# A minibinder against bacilliredoxin SAOUHSC_01436

The starting design is a 63-residue minibinder whose opening loop and three helices lie against the target, bacilliredoxin SAOUHSC_01436. Every structure and outcome described here is computed, not measured.

Target sequence: MNAYDAYMKEIAQQMRGELTQNGFTSLETSEAVSEYMNQVNADDTTFVVINSTCGCAAGLARPAAVAVATQNEHRPTNTVTVFAGQDKEATATMREFIQQAPSSPSYALFKGQDLVYFMPREFIEGRDINDIAMDLKDAFDENCK

Starting design: SPPARRSNRFWRPLTPEDRARRRERFREHPDEWIRFLFRYAEQNGGDPRVLRQMFRRLAELAQ

Co-folded model of the target and the binder:
Amino acid sequence: MNAYDAYMKEIAQQMRGELTQNGFTSLETSEAVSEYMNQVNADDTTFVVINSTCGCAAGLARPAAVAVATQNEHRPTNTVTVFAGQDKEATATMREFIQQAPSSPSYALFKGQDLVYFMPREFIEGRDINDIAMDLKDAFDENCK
Amino acid sequence: SPPARRSNRFWRPLTPEDRARRRERFREHPDEWIRFLFRYAEQNGGDPRVLRQMFRRLAELAQ
């Protein structure tokens, strides 16, 4: 591994750390995604962050996800993330469960294996982070009781 | 392969009805909304800009 590749991996690990240090499980292989999603109970809720290296993930998507997942009264049973571009096979497998046009960053909320909420990049980028957080709070309050 | 489900539970821009429902939830549990917004501001280190936006949001919820 050359110095450039080591540097790029270090940057990606810091971006993963923003989520994993706040209770998110990083799913990094197709098998890990399939095993995780196939084992959830029908009444469990799973919040998925599609992570990305882009500026709107750094400034908006990860901070809003962390804020709501750690501060809201009603929380999903499970919090997980896949990293678009870094973990391509894991991301593709998670997108098979989501069944929406690929978008990164994005959020998905499942009840069992049923998608009950999805917010694509278009409703993250360029928004006030407080509005993103309030929208996620609504989704959690409606689905995570 | 996973089931071919087409969810219509997408995000959308908030309609007036969505905003009214959010205000109704606020009236039912104002403490949960107030705690959430203040915890959110604390997470941002008490930044005055975040705090002002949070007070604006509270005022909107209280209408």

In the binder's loop, Phe10, Trp11 and Pro13 cover a target patch that includes Phe118, Pro120 and Phe123. Helix 2 sets Trp33, Phe36 and Tyr40 against the target helices bearing Ala67 to Gln71 and Asn130 to Lys137. Arginines from binder helices 1 and 3 form salt bridges with acidic target residues.

## Helix 2 and the target helices

Problem: Binder Glu32 hydrogen-bonds to target His74 but rests against the similarly charged Glu73. How does Glu32Tyr fare?

Solution: The mutant scores below the starting design. It cannot be placed reliably on the target, so its contacts offer no explanation. Removing an apparent charge repulsion is not enough here.

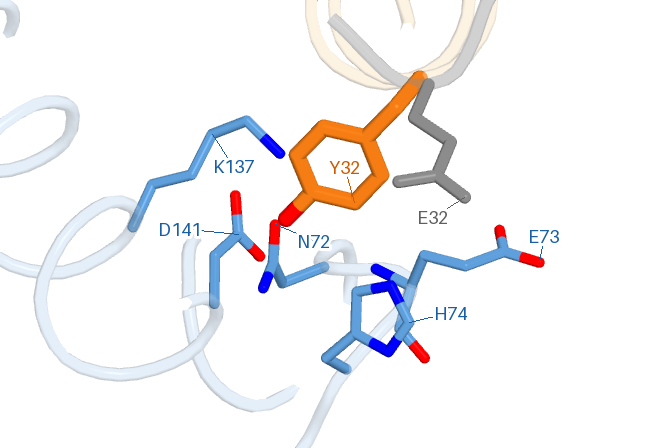
Glu32Tyr laid onto the earlier pose near target Glu73 and His74, with the old side chain gray, the new one orange and target residues blue. Here and below, any dashes link polar atoms that lie close in one sampled model; only those that persist from model to model count as bonds in the text.

Problem: Binder Phe36 sits among target Val68, Gln71, Ala133 and Lys137. What follows from Phe36Tyr?

Solution: It scores below the start, and its position on the target is uncertain. The added hydroxyl may be hard to accommodate, since a buried polar group gives up its contact with water.

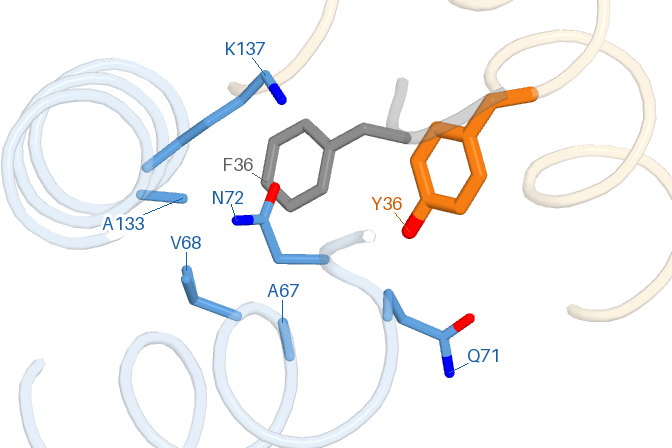
Phe36Tyr laid onto the earlier pose, among target Val68, Gln71, Ala133 and Lys137.

Problem: Binder Trp33 lies against target Met134 and Lys137. What does Trp33Pro do?

Solution: This mutant scores below the starting design, with no dependable arrangement predicted. Proline removes a broad nonpolar surface and lacks the backbone NH that helices use for hydrogen bonding. Either could account for the result.

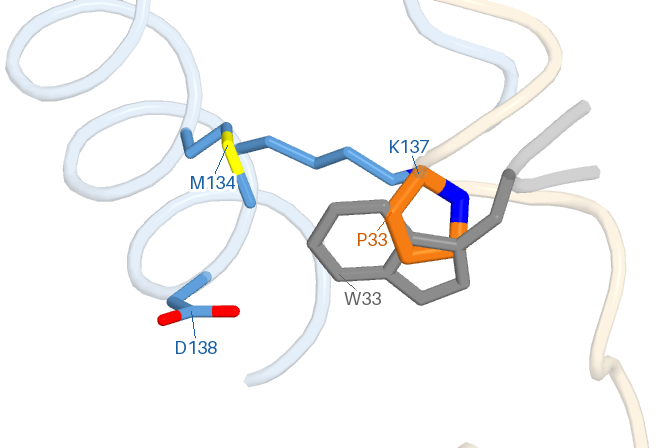
Trp33Pro laid onto the earlier pose, beside target Met134, Lys137 and Asp138.

Problem: What if Phe36Gln puts an amide in place of the binder ring between target Val68 and Ala133?

Solution: The result scores below the start. The modelled complex is unreliable, but a flexible polar side chain is probably a poor substitute for the ring's hydrophobic surface.

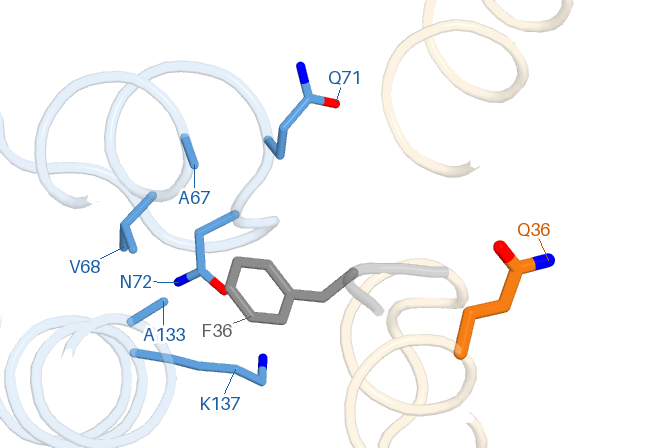
Phe36Gln laid onto the earlier pose, with target Val68, Gln71, Ala133 and Lys137.

## The binder's opening loop

Problem: Binder Leu14 only grazes target Asp135. Does Leu14Glu make a difference?

Solution: It scores below the starting design, which remains the best design so far. A negative charge near Asp135 may be repelled, though without a trustworthy placement this is conjecture.

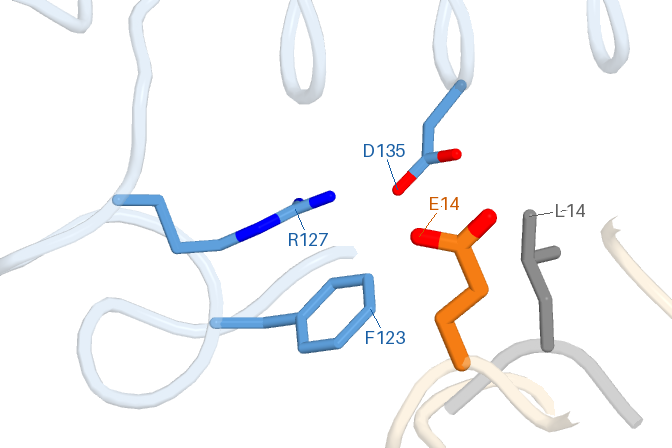
Leu14Glu with target Phe123, Arg127 and Asp135.

Problem: Binder Trp11 covers target Phe118, Pro120 and Phe123. How does Trp11Thr compare?

Solution: The mutant scores above the start and is carried forward. Thr11 still meets Pro120 and Phe123 but leaves Phe118, and the binder shifts. Its Arg5 now touches target Phe123 and hydrogen-bonds to the Glu122 backbone, while its Arg19 pairs with target Asp131. Some contacts go, including that of binder Glu32 with target Glu73. The benefit may come from this resettling more than from threonine itself.

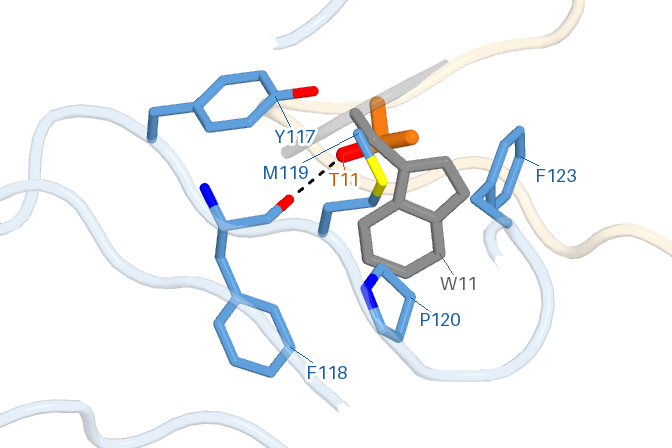
Trp11Thr beside target Phe118, Pro120 and Phe123.

Problem: Binder Pro13 leans on target Phe123. What happens with Pro13Ile?

Solution: It scores below the best design so far. Ile13 still reaches Phe123, but the binder moves. Its Phe10 trades packing against target Phe118 for a backbone hydrogen bond, and its Arg19 and Arg22 lose their salt bridges to target Asp131. Proline's rigidity may help hold the loop in a favorable shape.

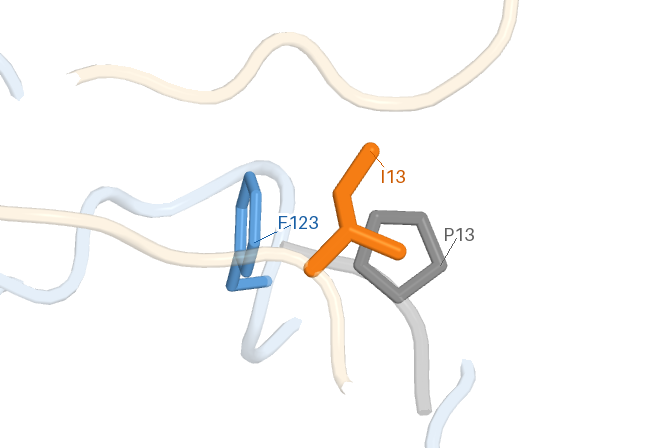
Pro13Ile next to target Phe123.

## Helix 2 around target Ala67

Problem: With Thr11 in place, binder Phe36 contacts target Ala67, Val68, Gln71, Asn72 and Lys137. How does the larger ring of Phe36Trp fare?

Solution: This mutant scores far below the best design so far. No convincing placement emerges, and the likely reason is that the indole is too bulky for the space between the target helices.

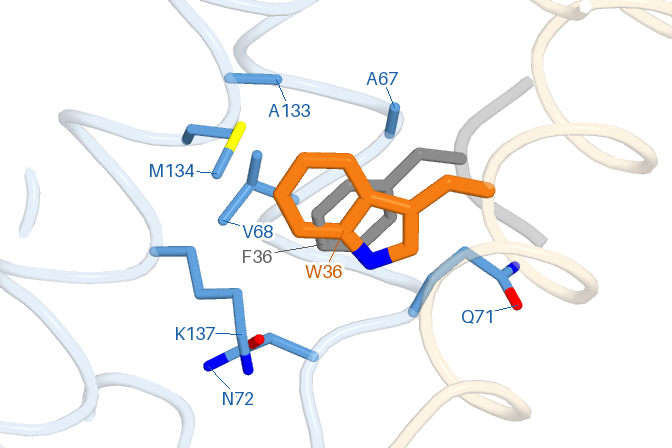
Phe36Trp among target Ala67, Val68, Gln71, Asn72 and Lys137.

Problem: What does Phe36Tyr do among those same target neighbors, now that the binder carries Thr11?

Solution: It scores below the best design so far. Tyr36 keeps target Val68 and Gln71 and hydrogen-bonds to Asn72, but loses Ala67 and Lys137. The new bond apparently does not repay the lost packing.

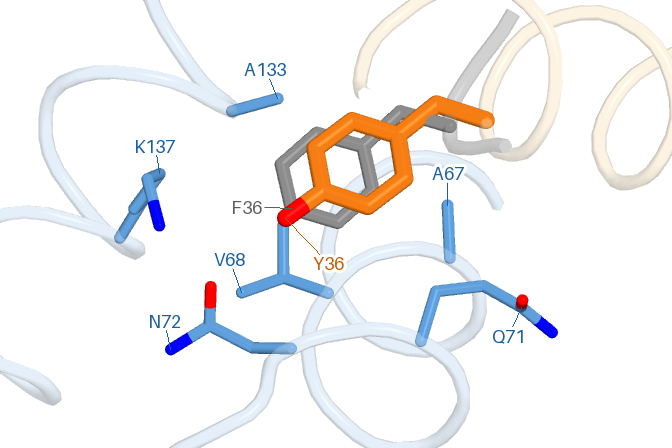
Phe36Tyr with target Ala67, Val68, Gln71, Asn72 and Lys137.

Problem: In the Thr11 design, the binder's Phe36 ring spans from target Val68 to Lys137. What is the effect of Phe36Gln here?

Solution: The mutant scores far below the best design so far, and the prediction leaves its placement in doubt. Glutamine's showing in both backgrounds suggests that this site prefers a nonpolar occupant.

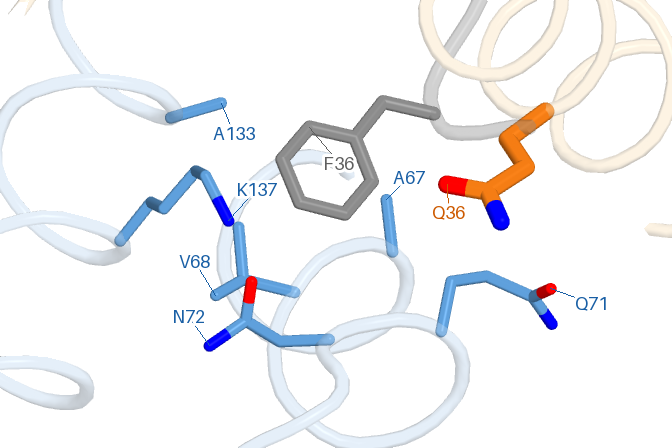
Phe36Gln laid onto the earlier pose, near target Val68, Gln71, Asn72 and Lys137.

Problem: One helical turn along, binder Tyr40 touches target Ala67 and Ile129. What comes of Tyr40Val?

Solution: It scores far above the best design so far, and Val40 is kept alongside Thr11. The valine nestles against target Ala67 and Ala133 as the binder repositions. Binder Leu37 reaches target Met134 and binder Val50 reaches target Ile129, although the contacts gained earlier by binder Arg5 and Arg19 disappear. A small hydrophobic side chain probably lets helix 2 seat better than the long tyrosine allows.

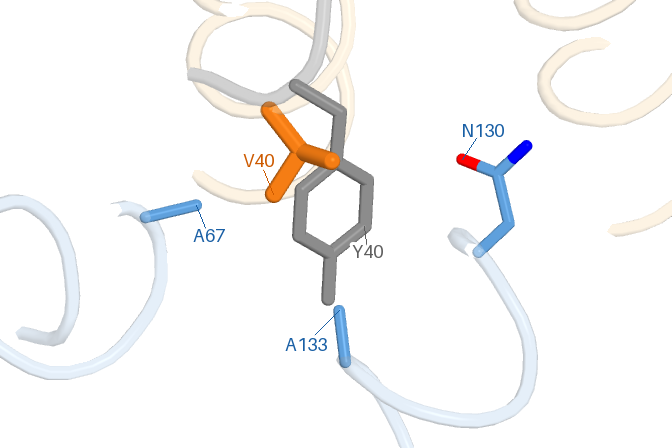
Tyr40Val, with the old binder laid onto the new pose, near target Ala67, Asn130 and Ala133.

## The flanks and center of the interface

Problem: Binder Thr11 now only brushes target Phe118, Pro120 and Phe123. What if Thr11Trp restores the original residue?

Solution: The mutant scores about level with the best design so far, so Thr11 stays. Tryptophan makes fuller contact with that patch to no evident benefit. Threonine's earlier advantage therefore seems to depend on the rest of the binder and how it sits.

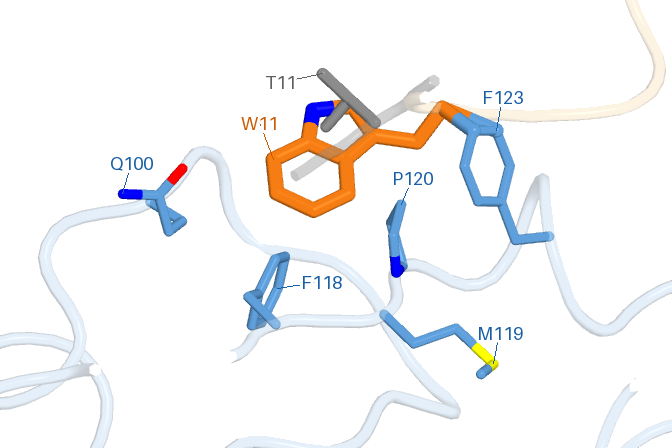
Thr11Trp beside target Phe118, Pro120 and Phe123.

Problem: In binder helix 3, Arg57 forms a salt bridge with target Asp131 and lies along Met134. How does Arg57Phe do?

Solution: It scores far below the best design so far. Phe57 touches target Asp128, Asn130, Asp131 and Met134, but cannot form the salt bridge. Covering acidic groups with an uncharged ring probably costs more than the wider contact returns.

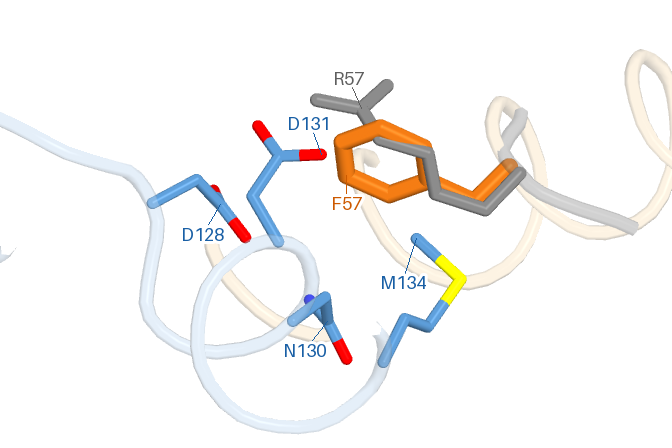
Arg57Phe with target Asp128, Asn130, Asp131 and Met134.

Problem: Binder Phe36 is now surrounded by target Val68, Gln71, Asn72, Ala133 and Lys137. Where does Phe36Ile land?

Solution: This mutant scores above the best design so far and takes its place. Ile36 keeps those neighbors except Ala133. The binder shifts, bringing its Leu37 to target Asn130 and its Arg25 to target Asp141, while its Pro13, Val40 and Val50 give up some packing. Isoleucine plausibly suits the site because it stays hydrophobic while taking less room.

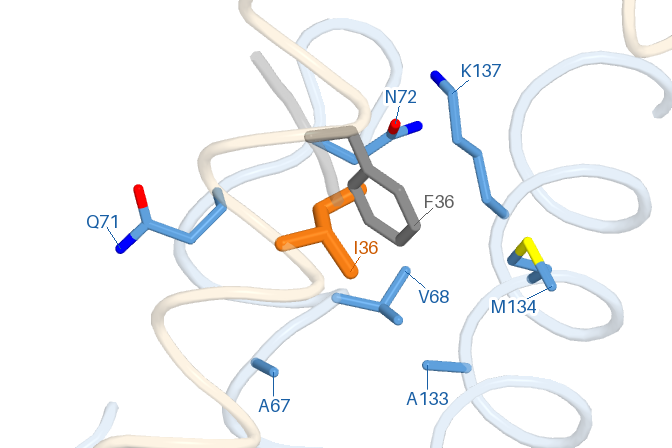
Phe36Ile among target Val68, Gln71, Asn72, Ala133 and Lys137.

Problem: In the binder's loop, Phe10 spreads over target Gln100 and the strand from Leu115 to Phe118. What does Phe10Leu change?

Solution: The mutant and the best design so far score about the same, and Phe10 is retained. Leu10 meets only Gln100 and Phe118, but binder Arg9 takes up target Leu115 and Val116 and forms a backbone hydrogen bond with Phe118. This may compensate for the smaller side chain.

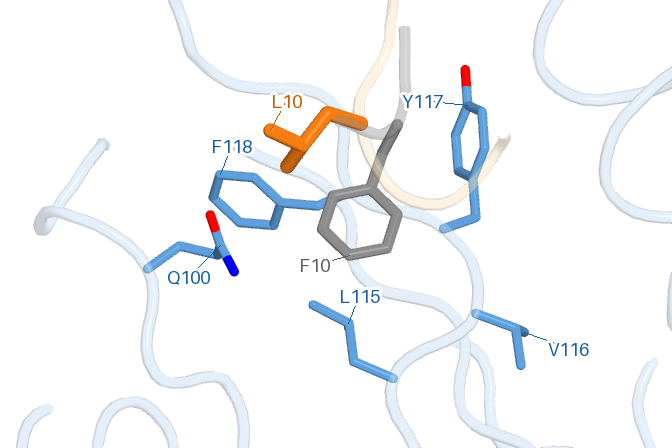
Phe10Leu beside target Gln100 and Leu115 through Phe118.

Problem: Binder Leu61, in helix 3, rests on target Met134. What results from Leu61Trp?

Solution: It scores far below the best design so far. Trp61 still touches Met134, but contacts change elsewhere. Binder Ile36 loses target Val68 and gains Met134, and binder Gln43 loses its hydrogen bond to the backbone of target Pro63. The bulky ring may disturb the seating of helix 2.

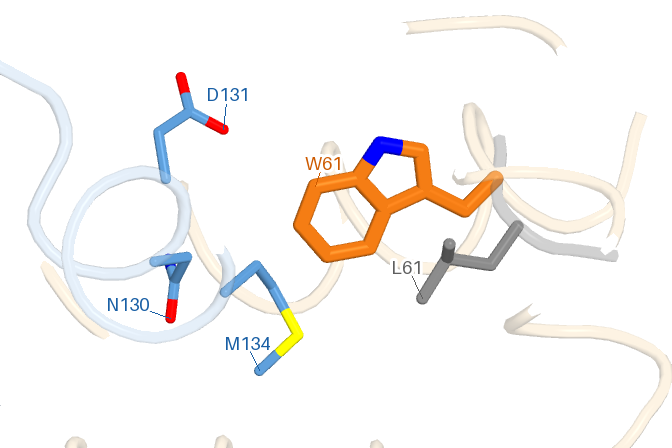
Leu61Trp near target Asn130, Asp131 and Met134.

Problem: Binder Ile36 fits against target Val68, Gln71, Asn72 and Lys137. How does Ile36Lys compare?

Solution: The mutant scores far below the best design so far. Lys36 finds no consistent partner, the binder moves, and its Arg25 loses a salt bridge to target Asp138. Burying a positive charge here, close to target Lys137, is probably too costly.

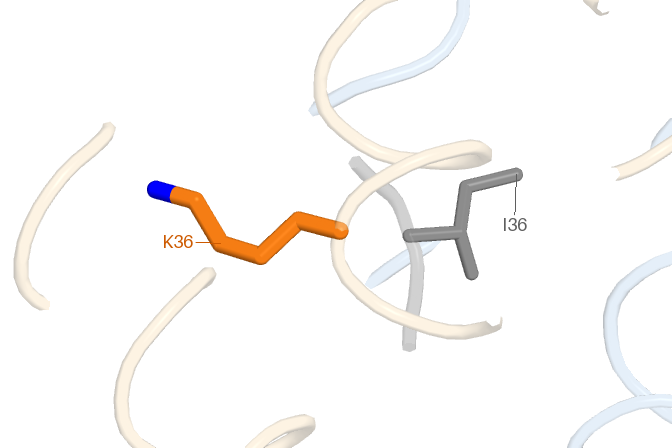
Ile36Lys, with the old binder laid onto the new pose and no target residue near enough to be drawn.

## What the target wants from a binder

The best design overall carries the mutations Trp11Thr, Tyr40Val and Phe36Ile. It scores far above the start, and its interface is predicted with confidence.

Final design: SPPARRSNRFTRPLTPEDRARRRERFREHPDEWIRILFRVAEQNGGDPRVLRQMFRRLAELAQ

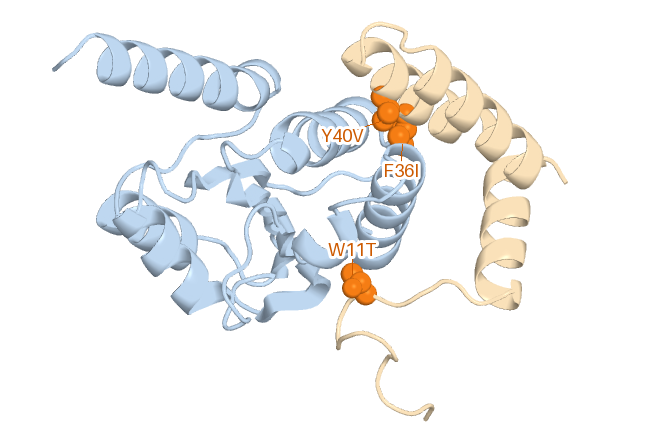
The whole final complex, with the target pale blue, the binder pale orange and the side chains that differ from the start as orange spheres.

The predictions favor compact, branched hydrophobic side chains at the center of binder helix 2. In the final model, Ile36 lies among target Val68, Gln71, Asn72 and Lys137, and binder Val40 meets target Ile129. Beside them, binder Trp33, Leu37 and Leu61 gather around target Met134.

Around this core, the models favor positive charge facing the target's acidic residues. Binder Arg57 pairs with target Asp128 and Asp131. Binder Arg22 and Arg25, which no mutant tests, between them engage target Asp135, Asp138 and Asp141. The binder's loop allows some latitude: phenylalanine or leucine serves at position 10, and threonine or tryptophan at 11 once Val40 is present, but proline is preferred to isoleucine at 13.

The predictions argue against polar, charged or larger aromatic side chains at binder position 36, and against the bulk of tyrosine at 40 or tryptophan at 61. They also disfavor proline at 33, phenylalanine at 57, glutamate at 14 and tyrosine at 32. Overall, they favor a well-seated hydrophobic helix with its flanking salt bridges intact over simply adding larger side chains.